The target is an XRE family transcriptional regulator from Bacteroidota, or possibly one domain of it.

Target sequence: MPKQSSLLGTALRQQRESKKLLLRQVAAAIEVDTAFISKVERGEKRASKEQLRKLATVLDLTEPFLSKLWLADKLIETIKGEDQASEALKLAAKQLKQTI

The binder is a 119-residue nanobody, numbered sequentially along its chain rather than by an antibody scheme.

Starting design: EVQLLESGGGLVQPGGSLRLSCAASGRIFDIDYSAWFRQAPGKERELVSEIEDSGSTKYADSVKGRFTISRDNSKNTLYLQMNSLKPEDTAVYYCNAFALAGGEWGLYWGQGTLVTVSS

Computed backbone of the complex, before any changes:
Amino acid sequence: MPKQSSLLGTALRQQRESKKLLLRQVAAAIEVDTAFISKVERGEKRASKEQLRKLATVLDLTEPFLSKLWLADKLIETIKGEDQASEALKLAAKQLKQTI
Amino acid sequence: EVQLLESGGGLVQPGGSLRLSCAASGRIFDIDYSAWFRQAPGKERELVSEIEDSGSTKYADSVKGRFTISRDNSKNTLYLQMNSLKPEDTAVYYCNAFALAGGEWGLYWGQGTLVTVSS
């Protein structure tokens, strides 16, 4: 249930549909099977970083944008349902600024 | 329903300037990412510039120093200031945004505005 609201998957599906591309066409372009693209779009599988680069090219999006959504999905999955999720994210953001 | 509408395109001589606008209609609660893309005749659509929610910007090498992306959050409007225009800047320019509307994040595209740079 929770994985069906993927930020990355939503953006990929919407862009693919706006370009009138089939799942099979995208799968062929990035050399994966059609079921994999379908699962990524539904948030049931996580694409690799290299696959994000290829998806950006075929869908006329940018790799940094897709990577941000990919990371956001991963973070949400990790902290979803945790009482301290919001506070942990705030602390992580502070720490990240300190180590840059 | 959220719709993006570009304006400000037109015919301009080389060396001229144009300012493109992209207005969002409908109720938008938040915008995470905004960008301008362009598509010249016979070419694939390419990124021109993008702006993150933080205000961080990125530009295609071909437009650096000539184009400036900006956003007015109070009006939910994205801008592209295009200076020192060249014939190779001729293209249809598209507005793109990843936005929260109706409780869901979604990717939106405008219909495009034509920019022609010619003598």
């Amino acid at each position: 249930m929770p994985k069906q609201s993927s930020l990355l998957g939503t953006a990929l599906r919407q862009q693919r549909e706006s370009k009138k591309l089939l799942l099979r066409q995208v799968a062929a372009a990035i050399e994966v099977d059609t079921a994999f693209i379908s699962k990524v779009e539904r948030g049931e599988k996580r694409a690799s970083k290299e696959q994000l680069r290829k998806l950006a090219t075929v869908l006329d999006l940018t790799e940094p944008f897709l990577s941000k959504l990919w990371l956001a999905d991963k973070l949400i999955e990790t902290i979803k349902g945790e009482d301290q999720a919001s506070e942990a994210l705030k602390l992580a953001a502070k720490q990240l600024k300190q180590t840059i | 329903e959220v719709q993006l509408l570009e304006s400000g395109g037109g015919l301009v001589q080389p060396g001229g300037s144009l300012r493109l606008s992209c207005a969002a209609s409908g109720r938008i609660f938040d915008i995470d990412y905004s960008a301008w893309f362009r598509q010249a005749p016979g070419k694939e659509r390419e990124l021109v510039s993008e702006i993150e929610d933080s205000g961080s910007t990125k530009y295609a090498d071909s437009v650096k120093g000539r184009f400036t992306i900006s956003r007015d959050n109070s009006k939910n409007t994205l801008y592209l200031q295009m200076n020192s225009l060249k014939p190779e800047d001729t293209a249809v320019y598209y507005c793109n945004a990843f936005a929260l509307a109706g409780g869901e994040w979604g990717l939106y595209w405008g219909q495009g505005t034509l920019v022609t740079v010619s003598s």

The site spans two helical stretches of the target and their neighbouring loops. L7, A11, L61, P64, F65 and L69 offer nonpolar surface, while Q4, Q14, Q15, S18, D60, T62 and K68 offer polar partners. All structures and binding changes here come from computer modelling, not experiment. Each variant is compared with the parent, the best design up to that point.

## Variant 1: Y33V

Should the binder carry Y33V, its predicted affinity rises. In CDR1, valine packs against target F65 as tyrosine did, and framework R45 gains contact with target D60. A compact nonpolar side chain may fit beside F65 more easily than a ring. This becomes the parent.

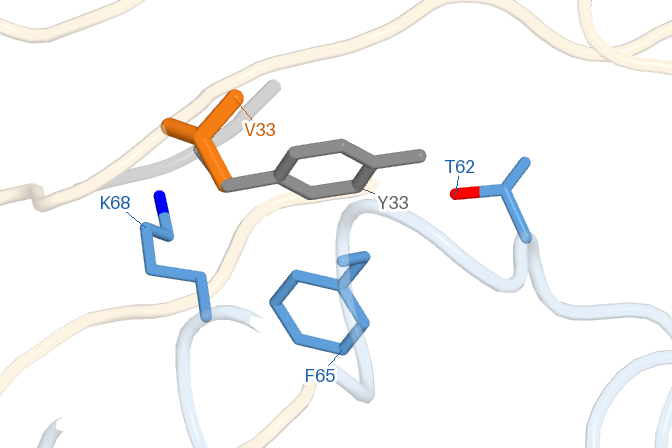
Y33V near target T62, F65 and K68, with the old side chain gray, the new one orange and target residues blue. These views use one predicted model apiece and draw its polar contacts as dashes; the text follows the consensus of the predictions, so the two can differ.

## Variant 2: F98D and G106Q

If F98D and G106Q are made in CDR3, modelled binding is far worse. No reliable pose emerges. The parent's F98 lies against target L7, F65 and L69, an oily patch that probably suits aspartate poorly. G106 only grazes target Q14, but its replacement could also contribute.

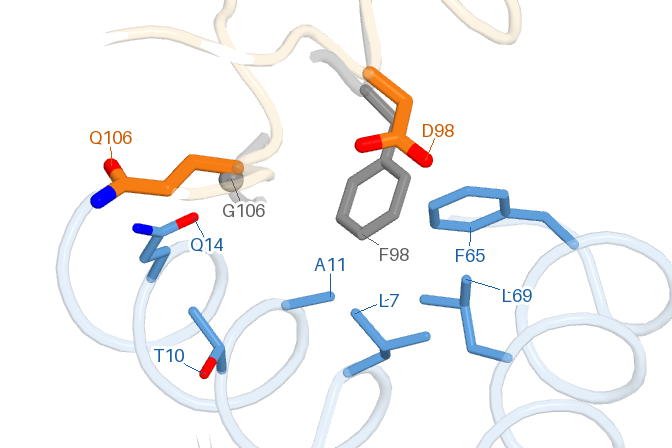
F98D and G106Q laid onto the parent's pose, near target L7, Q14, F65 and L69.

## Variant 3: W105F

The W105F mutant should bind far less avidly than the parent. Phenylalanine still meets target L7, but this CDR3 position loses its backbone hydrogen bond to target Q4, and neighbouring E104 loses Q4 too. The larger tryptophan ring may help position the loop.

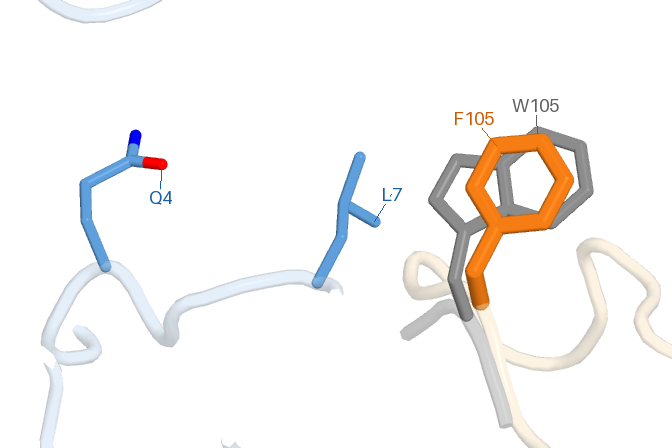
W105F beside target Q4 and L7.

## Variant 4: V33R, E104D and L107M

Together, V33R, E104D and L107M are predicted to enhance affinity. R33 still packs on target F65, while D104 has no steady contact in place of E104's with Q4. In CDR3, M107 keeps F65 and the backbone hydrogen bond to Q14, trading packing on Q15 and L61 for A11 and Q14.

Elsewhere, binder R45, the L47 backbone and E50 gain hydrogen bonds to target S18, D60 and T62, respectively. F37 and L47 stop packing on T62, and R45 on D60. The binder seems to settle differently, though no single edit can take credit. All three carry forward.

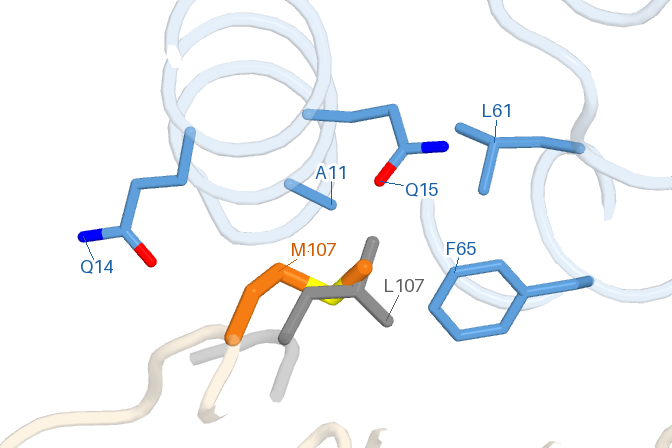
L107M among target A11, Q14, Q15, L61 and F65.

## Variant 5: R33S

For R33S, the predicted binding outlook is strongly negative. Serine only brushes target F65 and K68. Binder F98 also loses L7 and A11, and E50 stops packing on T62. Serine probably lacks the nonpolar surface that valine or arginine's long stem offers F65.

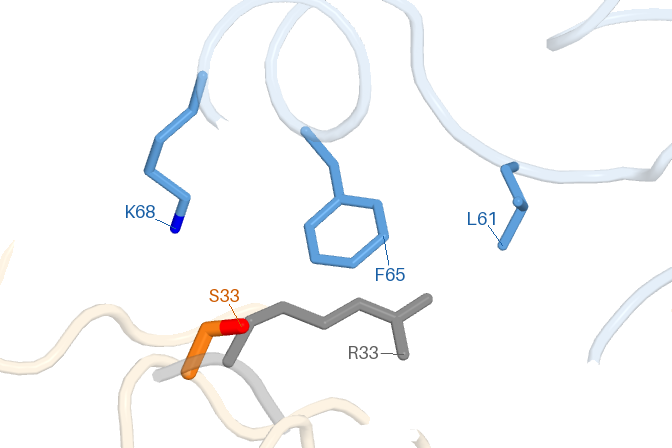
R33S near target L61, F65 and K68.

## Variant 6: R33F

With R33F, expected affinity falls sharply. The ring keeps contact with target F65, but the R45 and L47 hydrogen bonds disappear, as does binder K58's contact with T62. New contacts from binder F37 to D60 and W109 to Q15 do not compensate. A rigid ring here may shift the whole binder.

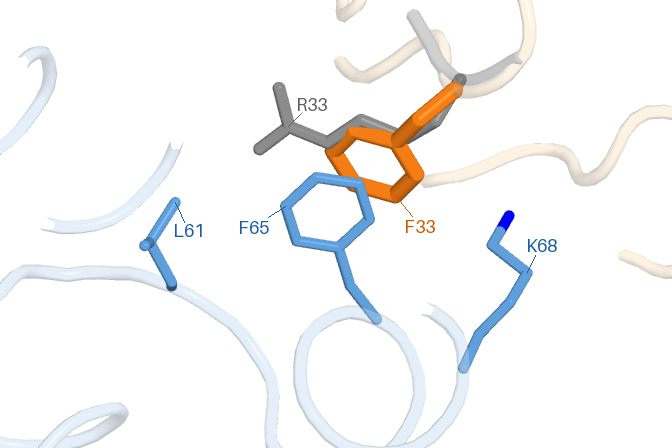
R33F near target L61, F65 and K68.

## Variant 7: D32W, E50M and W105Q

Making D32W, E50M and W105Q gives much worse predicted binding. The model cannot place the binder confidently. The edits remove D32's salt bridge partner for target K68, E50's hydrogen-bonding group for T62 and the ring against L7, and any of these losses could matter.

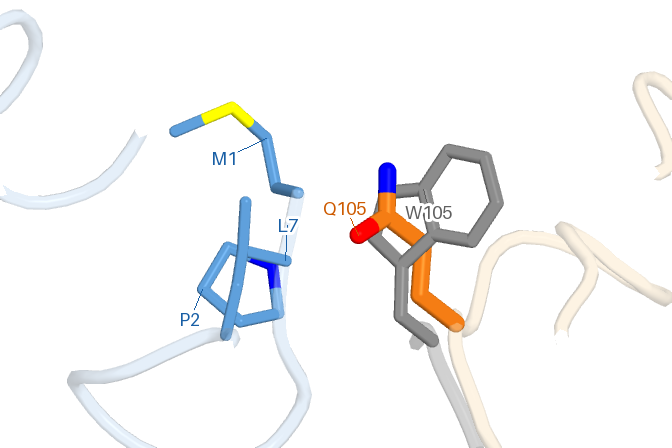
W105Q near target M1, P2 and L7.

## Variant 8: G106D and M107R

The G106D and M107R mutant should bind much less tightly. Its pose is uncertain. The parent's M107 rests on target A11, Q14 and F65, so a charge may be hard to bury there. Aspartate might also constrain the loop where glycine left it flexible.

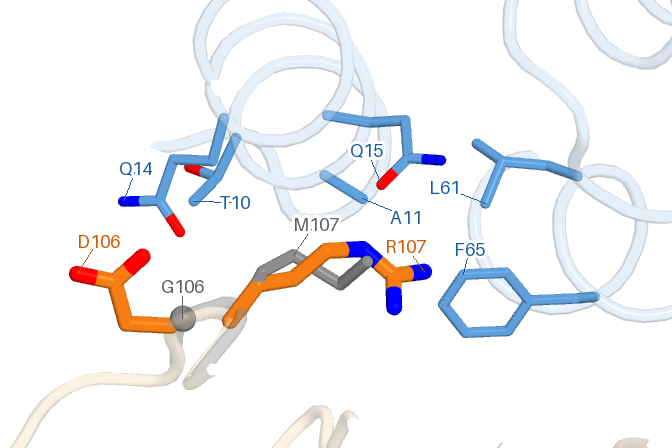
M107R and G106D laid onto the parent's pose, near target T10, A11, Q14 and F65.

## Variant 9: F98L and G106P

F98L with G106P is computed to reduce affinity greatly. No dependable pose is found. Leucine may not cover target L7, A11, F65 and L69 as phenylalanine does, and proline restricts the backbone. The two effects cannot be separated.

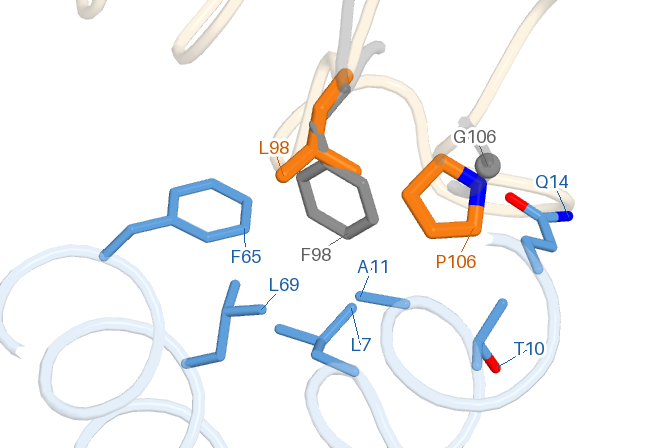
F98L and G106P near target L7, A11, Q14, F65 and L69.

## Variant 10: G106L and M107I

The modelled outlook for G106L with M107I is negative. L106 now packs on target Q14. I107 keeps A11, F65 and the backbone bond, swapping Q14 packing for L61, and W109 gains a hydrogen bond to Q15. However, R45, L47 and E50 lose their hydrogen bonds, suggesting that added packing in CDR3 comes at a cost elsewhere.

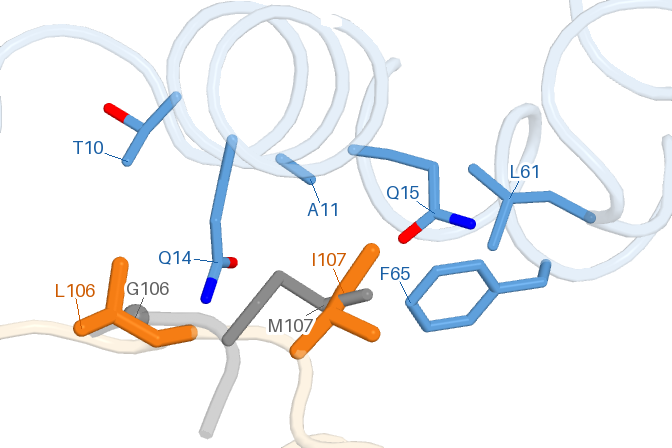
M107I and G106L near target A11, Q14, L61 and F65.

## Variant 11: R33Q, F98I and G106A

Should the binder carry R33Q, F98I and G106A, its predicted affinity drops steeply. It has no convincing pose. Residues 33 and 98 both pack on target F65 in the parent, so changing them together may undermine that patch, though G106A could share responsibility.

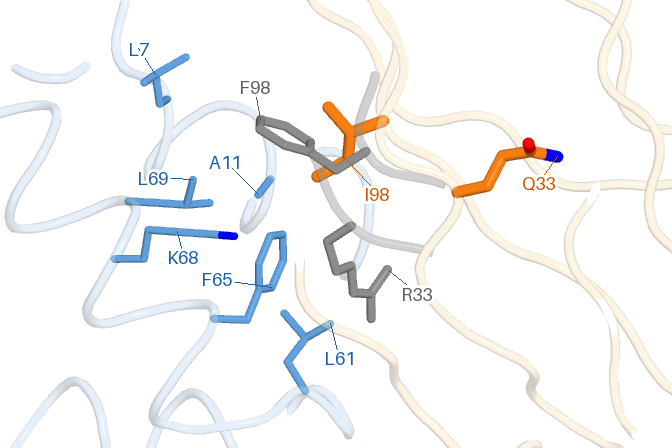
F98I and R33Q laid onto the parent's pose, near target L7, F65, K68 and L69.

## Variant 12: D32G and F98Y

If D32G and F98Y are made, the binder is expected to bind far worse. Its placement is unresolved. Glycine cannot form D32's salt bridge with target K68, and tyrosine brings a hydroxyl toward the nonpolar patch around F65. Either might explain the result.

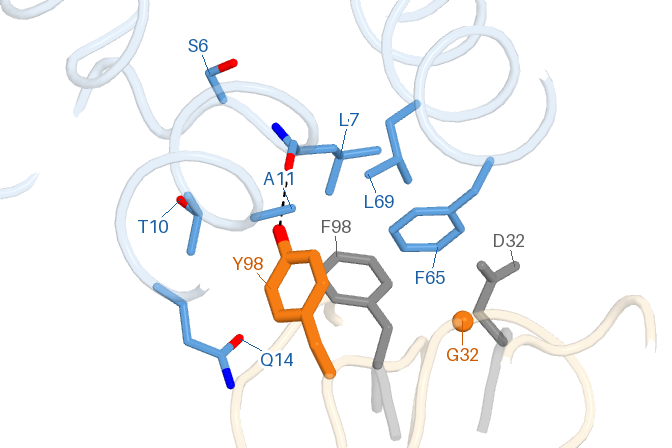
F98Y and D32G near target L7, A11, F65 and L69.

## Variant 13: M107F

The M107F mutant should bind about as well as the parent. Phenylalanine retains target A11, F65 and the backbone bond to Q14, although packing on Q14 goes and binder F98 loses L7. The position appears to tolerate another large nonpolar residue. The parent keeps methionine.

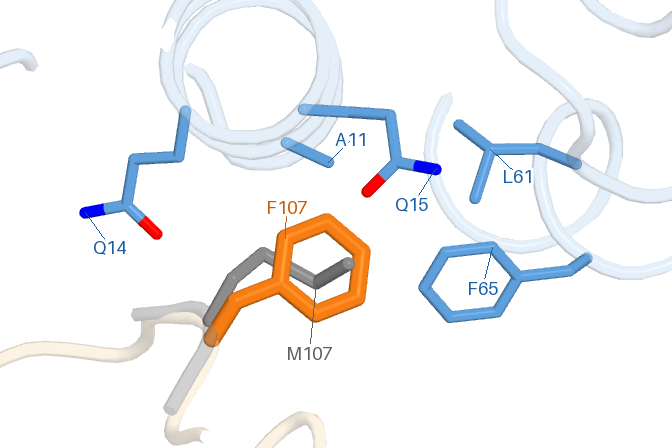
M107F among target A11, Q14, Q15, L61 and F65.

## Variant 14: E52L and K58Y

In CDR2, E52L and K58Y are predicted to enhance affinity. Residue 52 exchanges a salt bridge with target K68 for packing on P64 and F65. Y58 meets T62 as lysine did, and binder F37 gains D60. Covering more nonpolar surface plausibly outweighs the lost salt bridge, especially as D32 still pairs with K68. Neither edit is tested alone, and both carry forward.

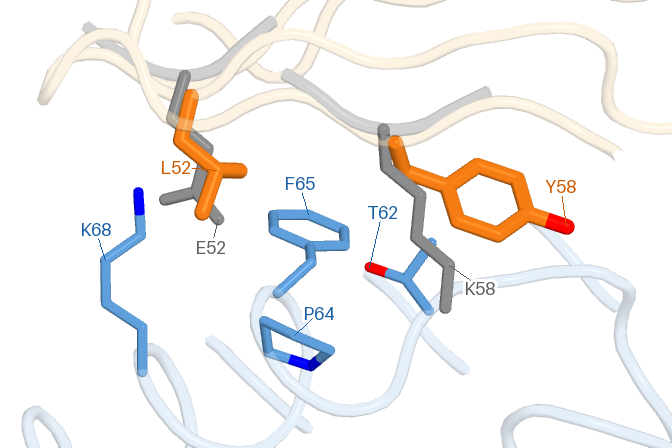
E52L and K58Y near target T62, P64, F65 and K68.

## Variant 15: D32Y, Y58L and M107L

For D32Y, Y58L and M107L, the computed outlook is very poor. Y32 packs on target F65, K68 and L69, and L52 also reaches K68, but the salt bridge is gone. L58 keeps T62, L107 trades F65 for Q15, and F37 loses D60. Leaving K68 without an acidic partner may be part of the cost.

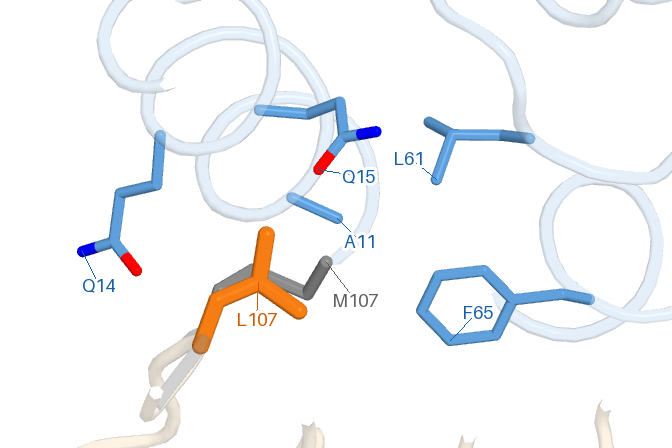
M107L among target A11, Q14, Q15, L61 and F65.

## Variant 16: Y58Q, W105T and M107T

With Y58Q, W105T and M107T, predicted affinity falls a long way. Q58 keeps target T62 and T105 keeps L7, but the backbone bond to Q4 and F37's contact with D60 vanish. T107 adds a hydrogen bond to Q14 while losing A11 and F65. New salt bridges, binder E44 to K19 and D53 to K68, apparently cannot replace the large side chains.

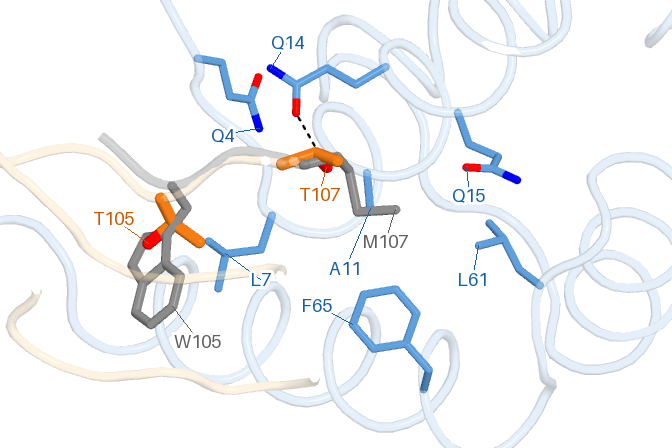
M107T and W105T near target Q4, L7, A11, Q14 and F65.

## Variant 17: R33Y, Y58K and D104E

Making R33Y, Y58K and D104E gives far worse modelled binding. Y33 still packs on target F65, but K58 hardly reaches T62. E104 lacks the contact with Q4 that D104 makes in this parent. Weaker contact at these two loops may contribute.

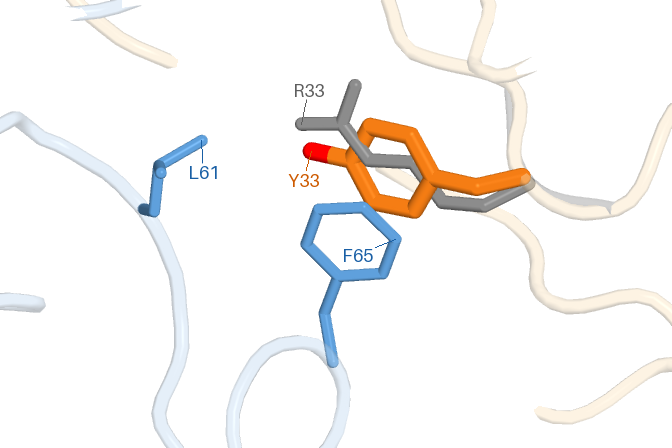
R33Y beside target L61 and F65.

## Variant 18: R33Y

The R33Y mutant should bind less avidly than the parent. Both side chains pack on target F65, so the contacts do not explain the decline. It is smaller than in variant 17, suggesting that Y58K, D104E or both add to the penalty there.

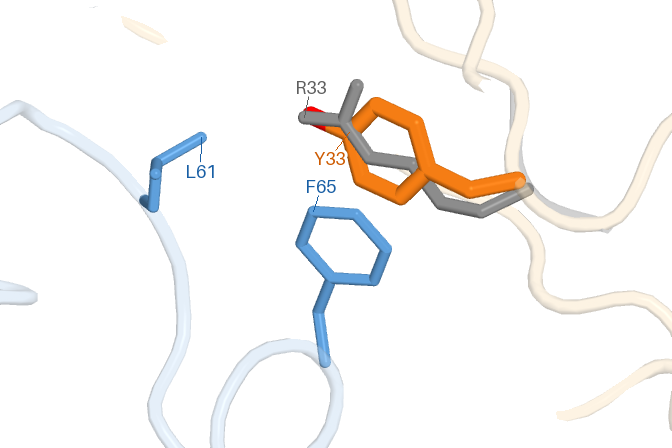
R33Y alone, beside target L61 and F65.

## What this target wants

The best design is variant 14, carrying Y33R, E52L, K58Y, E104D and L107M relative to the start. It is predicted to bind far better than the starting design, with a confidently modelled interface.

Final design: EVQLLESGGGLVQPGGSLRLSCAASGRIFDIDRSAWFRQAPGKERELVSEILDSGSTYYADSVKGRFTISRDNSKNTLYLQMNSLKPEDTAVYYCNAFALAGGDWGMYWGQGTLVTVSS

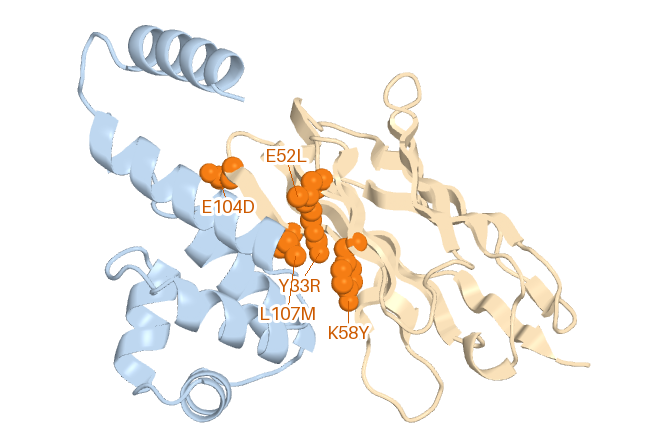
The final complex, with the target pale blue, the binder pale orange and side chains that differ from the start as orange spheres.

The predictions favor surrounding target F65 with nonpolar surface from binder positions 33, 52, 98 and 107. Arginine at 33 does better than serine or the aromatics tried, and 107 accepts methionine or phenylalanine. Leucine at 52 is favored together with tyrosine at 58, which rests on target T62. Tryptophan at 105 covers target L7, and even phenylalanine is a poor substitute.

Around that core, the favored design keeps D32 paired with target K68, E50 hydrogen-bonded to T62, and framework R45 and L47 bonded to S18 and D60. CDR3 backbone bonds hold Q4 and Q14, with D104 also touching Q4. D32, F98 and G106 look safest left alone, since every variant changing them fares worse, although always alongside other edits. The predictions discourage small polar or charged residues at 98 and 107, and extra contacts gained at the expense of this arrangement.